# Side-chain replacements in a nanobody directed at a TusA-related sulfurtransferase

A site built from a β-strand and a neighbouring helix poses two chemical problems. The strand offers backbone groups that need precisely aligned hydrogen-bond partners, while the surrounding side chains mix hydrocarbon with charge, so that covering one kind of surface risks burying the other. The target here, a bacterial TusA-related sulfurtransferase, presents such a site to a nanobody. All structures and effects on binding described below are computed estimates, not measurements.

Target sequence: MSNSCDADYFLDITSDVCPITFVKTKLKLEKMQVGETLSVRLKGEEPRRNVPESVQELGHLILKLEPEVIAEGVSVFHLLIQKKG

Starting nanobody: QVQLVESGGGSVQAGGSLRLSCAASGKTSELLAMGWFRQAPGKEREGVAALNLLLDKTYYADSVKGRFTVSLDNAKNTVYLQMNSLKPEDTALYYCAASFALYYYVLRPGNYDYWGQGTQVTVSA

In silico complex, binder last:
Amino acid sequence: MSNSCDADYFLDITSDVCPITFVKTKLKLEKMQVGETLSVRLKGEEPRRNVPESVQELGHLILKLEPEVIAEGVSVFHLLIQKKG
Amino acid sequence: QVQLVESGGGSVQAGGSLRLSCAASGKTSELLAMGWFRQAPGKEREGVAALNLLLDKTYYADSVKGRFTVSLDNAKNTVYLQMNSLKPEDTALYYCAASFALYYYVLRPGNYDYWGQGTQVTVSA
Repeated sequence: MSNSCDADYFLDITSDVCPITFVKTKLKLEKMQVGETLSVRLKGEEPRRNVPESVQELGHLILKLEPEVIAEGVSVFHLLIQKKG
Repeated sequence: QVQLVESGGGSVQAGGSLRLSCAASGKTSELLAMGWFRQAPGKEREGVAALNLLLDKTYYADSVKGRFTVSLDNAKNTVYLQMNSLKPEDTALYYCAASFALYYYVLRPGNYDYWGQGTQVTVSA
């Protein structure tokens, strides 16, 4: 299992729907220091597109977005964000 | 679960143009990145151009900026590479690649899991 244990923080929003998915992600990022990383576990086509797009609009860096299970049609993804100033 | 088939390679004189095509089939709706790579004899495979399919951004190697254009036809699941002002240095085997993941370094071959067989581009002086 290829986990991202290198992130400074973790947030699981697979049980949430928009706009709560983004709100939780934004609030978590607001508590972090510049340069720290956040791994977000999210589910569904809408959060997969909307959360990364919104985070990028806030000025943060998207380092990686990958499916949780390789070689399967998966609705769960891991998004790695680096907080920027 | 993704198959990629390149076409459009050939021979052309310097200054000419070619358009490469990459037809994708399989689980194409879940792809997050696609790109064009090339390998000249005796050299390592290098990134040429790439598409971030999530955020609709394009990326180019410095050596091809202003001359090459990558584009996507969603209706045909086909990615194109328009190559203009070709130089002998562009001679290489060109590969299409795809990934279900998006990485920061989109022009790195190691970030791609699915590859085509390649199409030869030869540019004579």

Residues are numbered sequentially along each chain, not by an antibody convention.

In the starting model, the binder's CDR3 lies along the target strand, with backbone hydrogen bonds from Leu102 to target Leu65 and from Tyr104 to target Leu63. In CDR2, Leu54 and Leu55 meet the target helix at Arg49, Pro52 and Glu53, and Leu32 of CDR1 rests on target Leu65. Each mutant is made from the running best, initially this design, and compared with it. All replacements are in the binder.

## Leu32→Phe

The Leu32→Phe replacement is predicted to reduce affinity. The CDR1 leucine packs against target Leu65, whereas the mutant cannot be placed on the target with confidence. Both side chains are hydrophobic, so the difficulty may be shape: a rigid ring could be too bulky here.

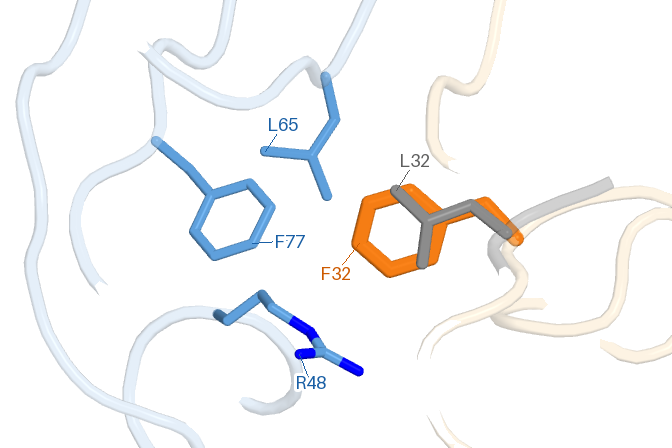
Leu32→Phe beside target Arg48, Leu65 and Phe77, with the old side chain in gray, the new one in orange and target residues in blue. These views use one predicted model apiece and draw its polar contacts as dashes; the text goes by what most predictions agree on, which may be fewer bonds.

## Tyr103→Val + Tyr104→Ile

The binder is altered by Tyr103→Val + Tyr104→Ile, and its modelled grip loosens. In CDR3, Tyr103 lies against target Lys64, while Tyr104 covers target Leu61 and Leu63. With both rings removed, no reliable binding mode emerges. Shorter side chains may cover the strand less well, but this mutant alone cannot show which replacement matters.

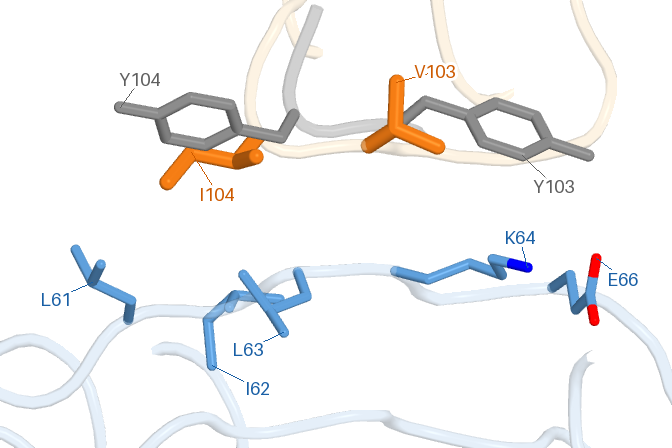
Tyr103→Val + Tyr104→Ile with target Leu61, Ile62, Leu63, Lys64 and Glu66.

## Tyr104→Ile

The Tyr104→Ile mutant behaves in the prediction as a binder equivalent to the running best. Isoleucine keeps the packing on target Leu61 and Leu63 and the backbone bond to Leu63. Elsewhere, binder Lys27 gains a hydrogen bond to the backbone of target Ala71. An aliphatic group appears sufficient against these leucines, which points to Tyr103→Val, alone or in combination, as the preceding mutant's liability.

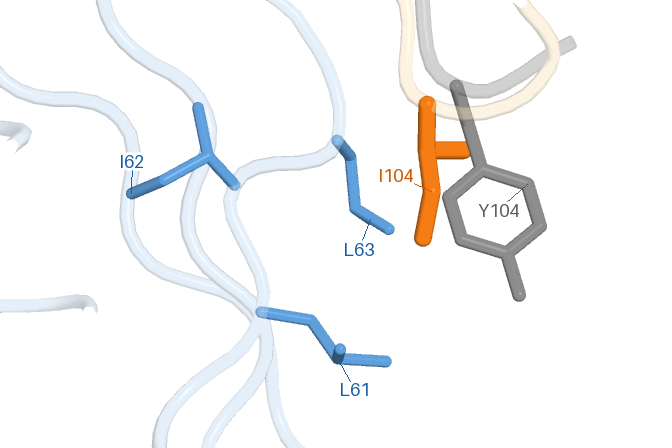
Tyr104→Ile with target Leu61, Ile62 and Leu63.

## Leu55→Trp + Leu102→Tyr

The binder with Leu55→Trp + Leu102→Tyr is predicted to be a far stronger hit than the running best. In CDR2, Leu55 contacts target Glu53, whereas tryptophan spreads over Pro52, Gln56 and Ile62, reaching from helix to strand. In CDR3, Tyr102 retains the backbone bond to target Leu65 and adds packing on Ile62. Binder Leu54 loses contact with target Pro52.

The broad rings plausibly bury nonpolar surface that the leucines leave uncovered, although their contributions cannot be separated here. This mutant becomes the running best.

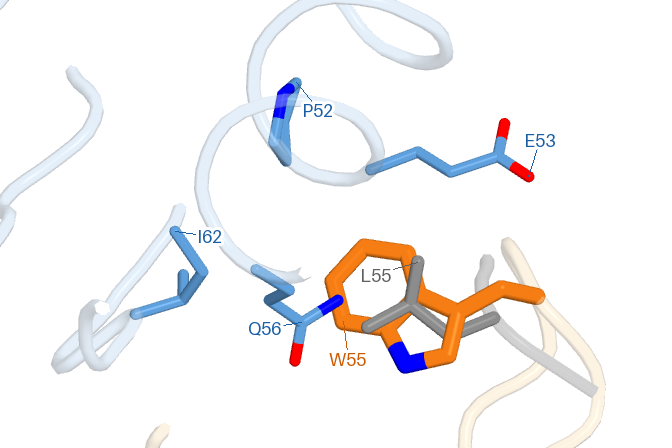
Leu55→Trp with target Pro52, Glu53, Gln56 and Ile62.

## Tyr102→Phe

If the binder undergoes Tyr102→Phe, its complex is expected to form less readily. The backbone bond to target Leu65 survives, but the packing on Ile62 disappears. Only a hydroxyl group has been removed, so it may extend the ring's reach or help orient it. No hydrogen bond from that hydroxyl is evident.

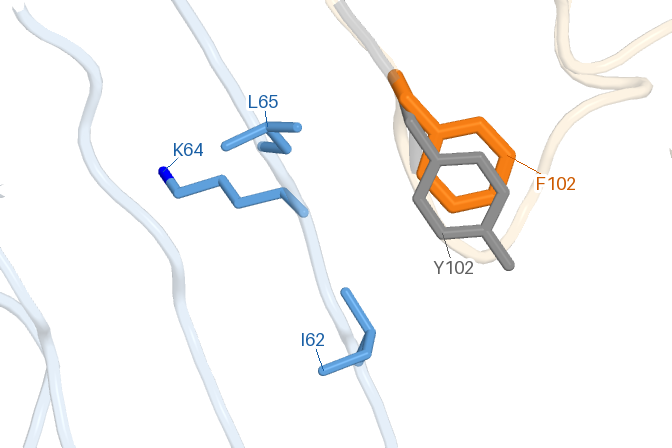
Tyr102→Phe with target Ile62, Lys64 and Leu65.

## Tyr105→Val

The Tyr105→Val replacement is computed to be affinity-neutral. This CDR3 tyrosine rests on target Met1, and valine has no persistent contact with the target. Chain termini are often mobile, which may explain why packing there is worth so little.

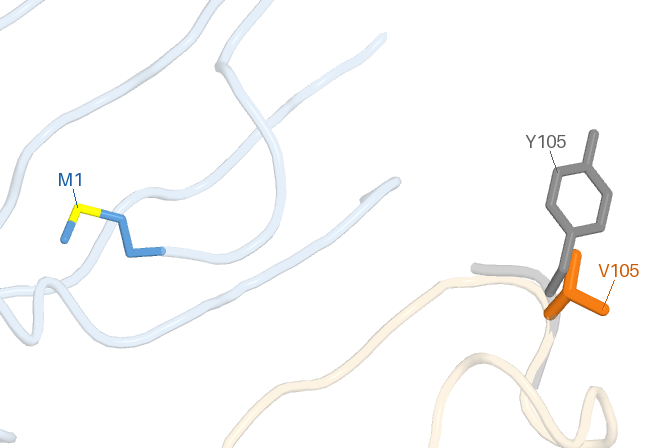
Tyr105→Val with target Met1.

## Trp55→Ile + Arg108→Gly

With Trp55→Ile + Arg108→Gly, the binder's predicted grip loosens greatly, and its position on the target becomes uncertain. Trp55 covers target Pro52, Gln56 and Ile62, while Arg108 in CDR3 only grazes Met1. Losing the broad indole is the more obvious explanation, but glycine could also make CDR3 too flexible.

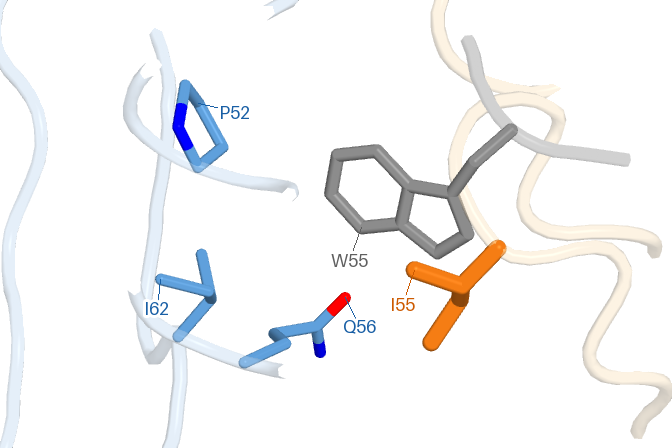
Trp55→Ile with target Pro52, Gln56 and Ile62.

## Tyr102→Arg + Tyr103→His

The Tyr102→Arg + Tyr103→His mutant is modelled as a severely compromised binder. In the running best, Tyr102 packs on target Ile62, and Tyr103 lies on Lys64 and hydrogen-bonds to Glu66. The mutant has no dependable binding mode. Arginine would bring positive charge near target Lys64, and histidine may be too short to serve both of Tyr103's partners; either could contribute.

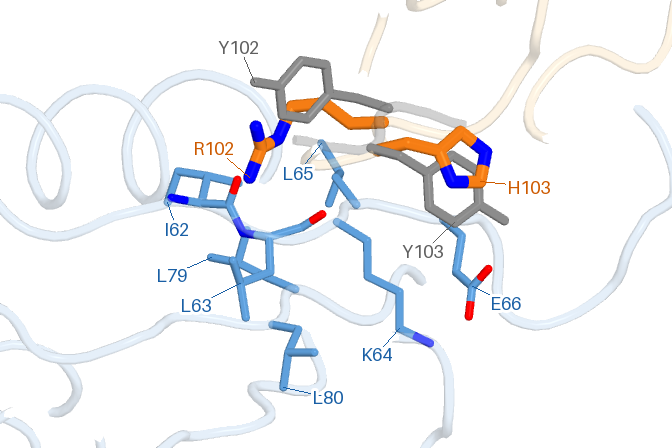
Tyr102→Arg + Tyr103→His laid onto the earlier design's pose, with target Ile62, Leu63, Lys64, Leu65, Glu66, Leu79 and Leu80.

## Trp55→Phe + Arg108→Glu

The binder with Trp55→Phe + Arg108→Glu is a comparable hit to the running best in the prediction. Phenylalanine keeps target Pro52 and Gln56 but exchanges Ile62 for Glu53, and binder Tyr103 gains packing on target Glu66. Glu108 loses the arginine's marginal contact with target Met1. A smaller ring at 55 and reversed charge at 108 thus seem tolerable together, though their effects could offset each other.

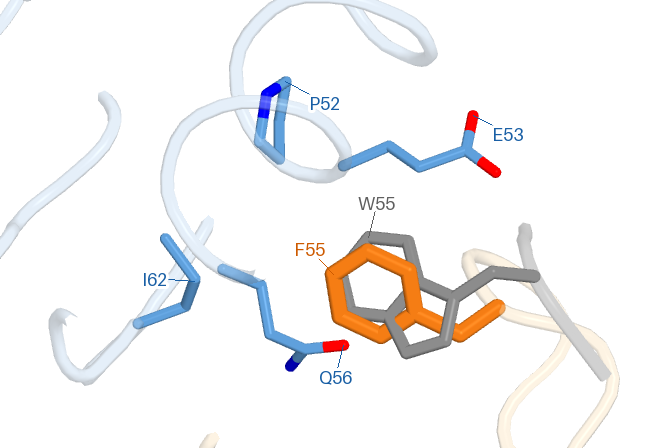
Trp55→Phe with target Pro52, Glu53, Gln56 and Ile62.

## Tyr104→Val

After Tyr104→Val, the complex is predicted to form more readily. Valine preserves both the packing on target Leu61 and Leu63 and the backbone bond to Leu63, so the contacts do not explain the gain. Its compact, strand-favoring side chain may fit especially well, but branching alone is an incomplete explanation, since isoleucine is neutral in the starting design. Val104 is carried into the running best.

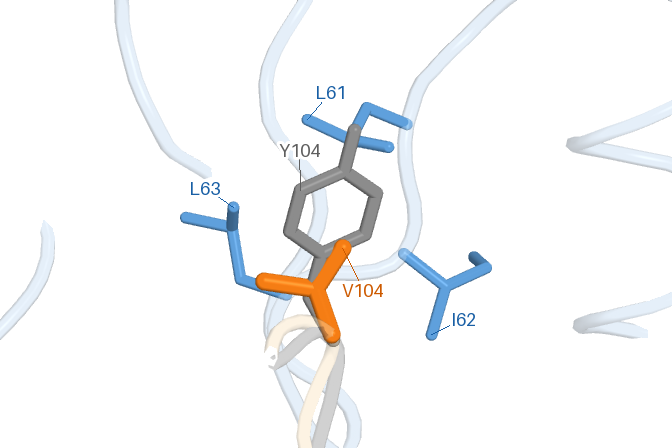
Tyr104→Val with target Leu61, Ile62 and Leu63.

## Leu54→Val + Tyr105→Asp

The combination Leu54→Val + Tyr105→Asp is predicted to enhance affinity greatly. In the running best, Leu54 of CDR2 packs on target Arg48. Valine contacts Arg48, Arg49 and Leu65, with a backbone hydrogen bond to Arg49. Position 105 now has no lasting target contact as either tyrosine or aspartate. Elsewhere, binder Leu32 gains target Phe77, Trp55 gains Glu53, and Tyr102 gains Lys64.

A shorter side chain at 54 may let the loops settle closer to the target, although an indirect contribution from Asp105 cannot be excluded. Both replacements enter the running best.

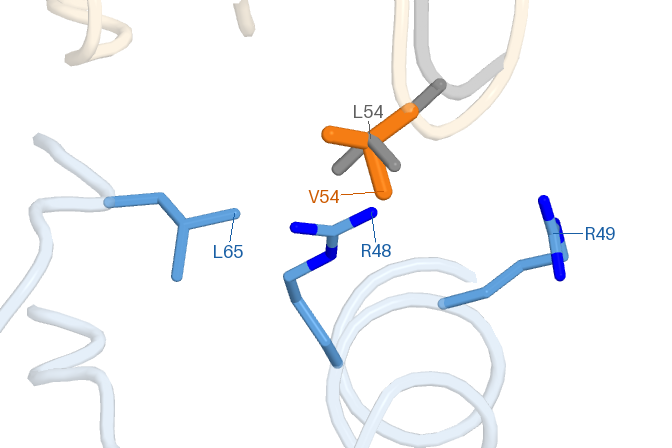
Leu54→Val with target Arg48, Arg49 and Leu65.

## Phe100→Asp + Tyr102→Leu

When the binder is altered by Phe100→Asp + Tyr102→Leu, its computed grip becomes much looser. Phe100 of CDR3 packs on Ile70 in a target loop, and Tyr102 covers target Ile62 and Lys64. No trustworthy complex is obtained for the mutant. Aspartate is a poor partner for isoleucine and leucine offers less surface than tyrosine, so either replacement could be responsible.

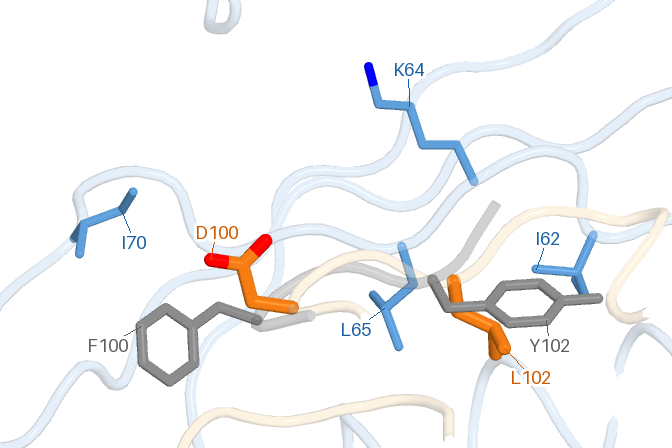
Phe100→Asp + Tyr102→Leu with target Ile62, Lys64, Leu65 and Ile70.

## Tyr102→Leu

Alone, Tyr102→Leu behaves as a badly compromised binder in the model. The tyrosine's packing on target Ile62 and Lys64 and its backbone bond to Leu65 give way to an unresolved binding mode. Although the starting design accommodates leucine, the present interface appears to depend on tyrosine. This replacement suffices to explain the preceding loss, leaving the effect of Asp100 unknown.

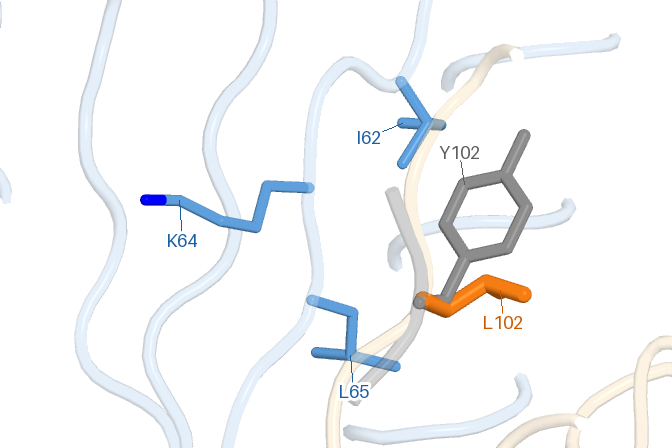
Tyr102→Leu with target Ile62, Lys64 and Leu65.

## Leu32→Glu + Tyr103→Glu

The binder with Leu32→Glu + Tyr103→Glu is expected to be a far weaker hit than the running best, and it cannot be positioned reliably. Glu32 would put a carboxylate against target Leu65 and Phe77, where leucine packs. Glu103 might attract target Lys64, but it would also face Glu66, tyrosine's hydrogen-bond partner. Burial of charge and repulsion are both plausible costs.

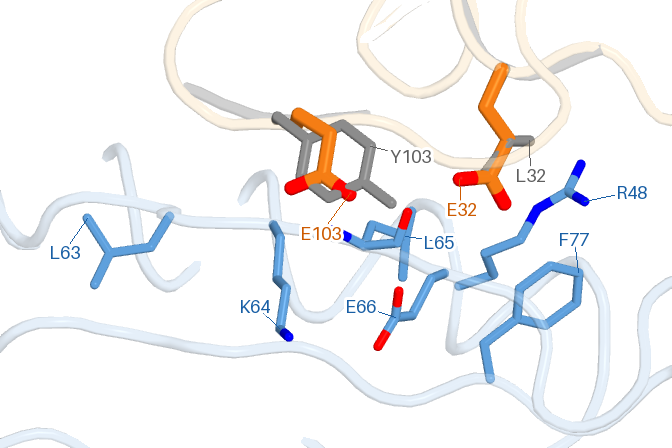
Leu32→Glu + Tyr103→Glu laid onto the earlier design's pose, with target Arg48, Leu63, Lys64, Leu65, Glu66 and Phe77.

## Lys27→Leu + Leu32→Asp

If the binder undergoes Lys27→Leu + Leu32→Asp, its modelled complex forms much less readily. In CDR1, Leu27 loses the lysine's faint contact with target Ala71, and Asp32 exchanges packing on target Leu65 and Phe77 for a salt bridge to Arg48. Binder Trp55 also loses target Glu53. The ion pair seemingly fails to repay the lost hydrophobic contact, though Leu27 may share the cost.

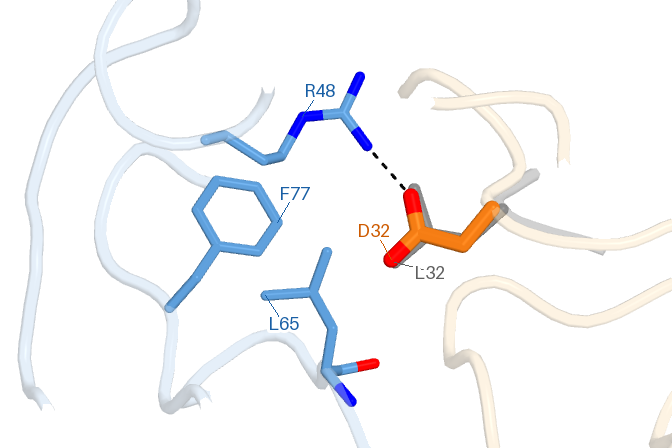
Leu32→Asp with target Arg48, Leu65 and Phe77.

## Glu30→Asn + Trp55→Phe

The pair Glu30→Asn + Trp55→Phe is predicted to reduce affinity. Position 30 in CDR1 only brushes target Glu72 and Gly73 with either side chain, and Phe55 keeps tryptophan's partners, Pro52, Glu53, Gln56 and Ile62. The losses lie elsewhere: binder Leu32 leaves target Phe77, and Val54 stops packing on Arg48 and Arg49. The loops may sit differently, but neither replacement can be singled out, particularly as Phe55 is tolerated in an earlier mutant.

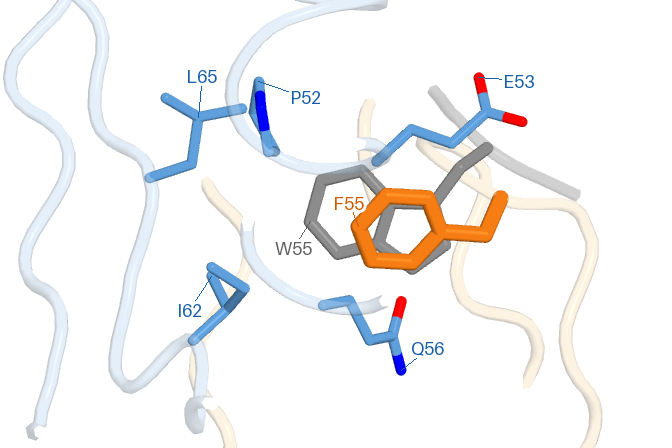
Trp55→Phe with target Pro52, Glu53, Gln56, Ile62 and Leu65.

## Leu32→Phe + Tyr102→Leu

Under Leu32→Phe + Tyr102→Leu, the binder's expected grip loosens sharply. Leu32 packs on target Leu65 and Phe77, and Tyr102 on Ile62 and Lys64, but the mutant adopts no convincing arrangement. Each replacement is unfavorable alone, and a ring added in CDR1 evidently does not compensate for one removed from CDR3.

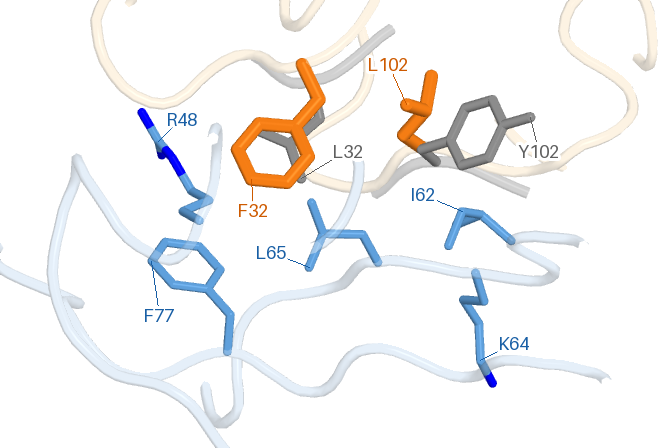
Leu32→Phe + Tyr102→Leu with target Arg48, Ile62, Lys64, Leu65 and Phe77.

## Tyr102→Arg

The Tyr102→Arg mutant is predicted to be a greatly compromised binder. Tyrosine covers target Ile62 and Lys64 while pairing with the Leu65 backbone; with arginine, the binding mode is indeterminate. Repulsion from Lys64 may contribute, but uncharged leucine and phenylalanine also fare worse, suggesting a need for tyrosine's particular shape and polarity.

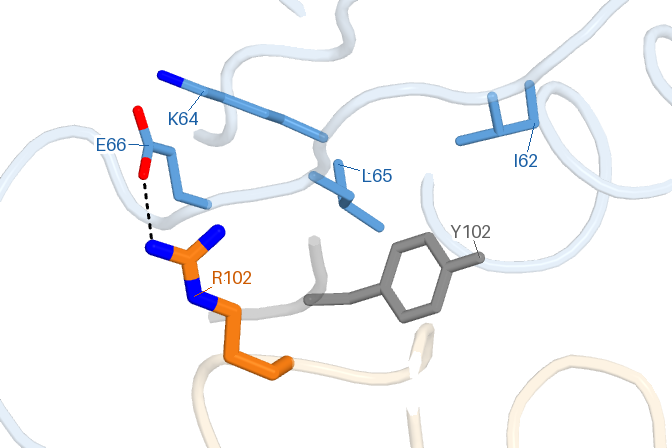
Tyr102→Arg with target Ile62, Lys64, Leu65 and Glu66.

## The resulting design

The best design overall carries Leu54→Val + Leu55→Trp + Leu102→Tyr + Tyr104→Val + Tyr105→Asp. It is predicted to bind far better than the starting nanobody, and its interface is modelled with confidence.

Final nanobody: QVQLVESGGGSVQAGGSLRLSCAASGKTSELLAMGWFRQAPGKEREGVAALNLVWDKTYYADSVKGRFTVSLDNAKNTVYLQMNSLKPEDTALYYCAASFAYYVDVLRPGNYDYWGQGTQVTVSA

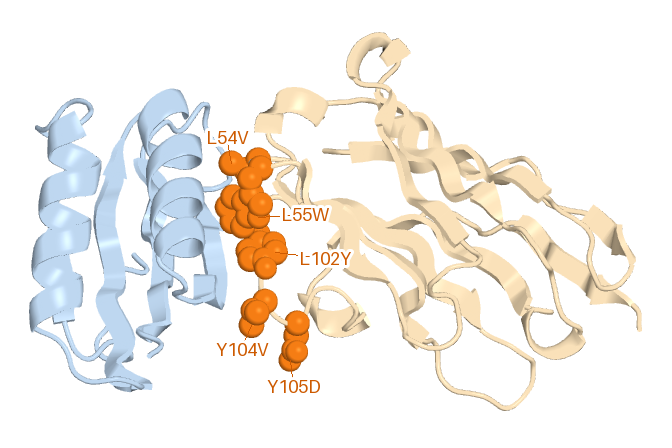
The whole final complex, with the target in pale blue, the binder in pale orange and side chains that differ from the start as orange spheres.

## What the target asks of a binder

The predictions favor a CDR3 that pairs through its backbone with target Leu63 and Leu65. Along it, they favor tyrosine at binder position 102 over target Ile62 and Lys64, and compact valine at 104 against Leu61 and Leu63. Tyrosine at 103 suits target Lys64 and Glu66, although it is only ever replaced alongside another residue. Binder Phe100 and Ala101 extend the contact to target Ile70 and Glu66.

Toward the helix, the favored design has valine at 54 against target Arg48, Arg49 and Leu65, and a broad aromatic at 55, preferably tryptophan, spanning Pro52 to Ile62; the evidence for both comes from paired replacements. Leucine at 32 suits target Leu65 and Phe77. Positions 105 and 108 contribute little direct contact and can accommodate acidic residues.

The predictions argue against exchanging Tyr102 for phenylalanine, leucine or arginine, and against phenylalanine at 32. More tentatively, they disfavor acids at 32, valine, histidine or glutamate at 103, and isoleucine at 55. Despite the site's many charged residues, they reward close packing around a paired backbone more than added charge at the interface.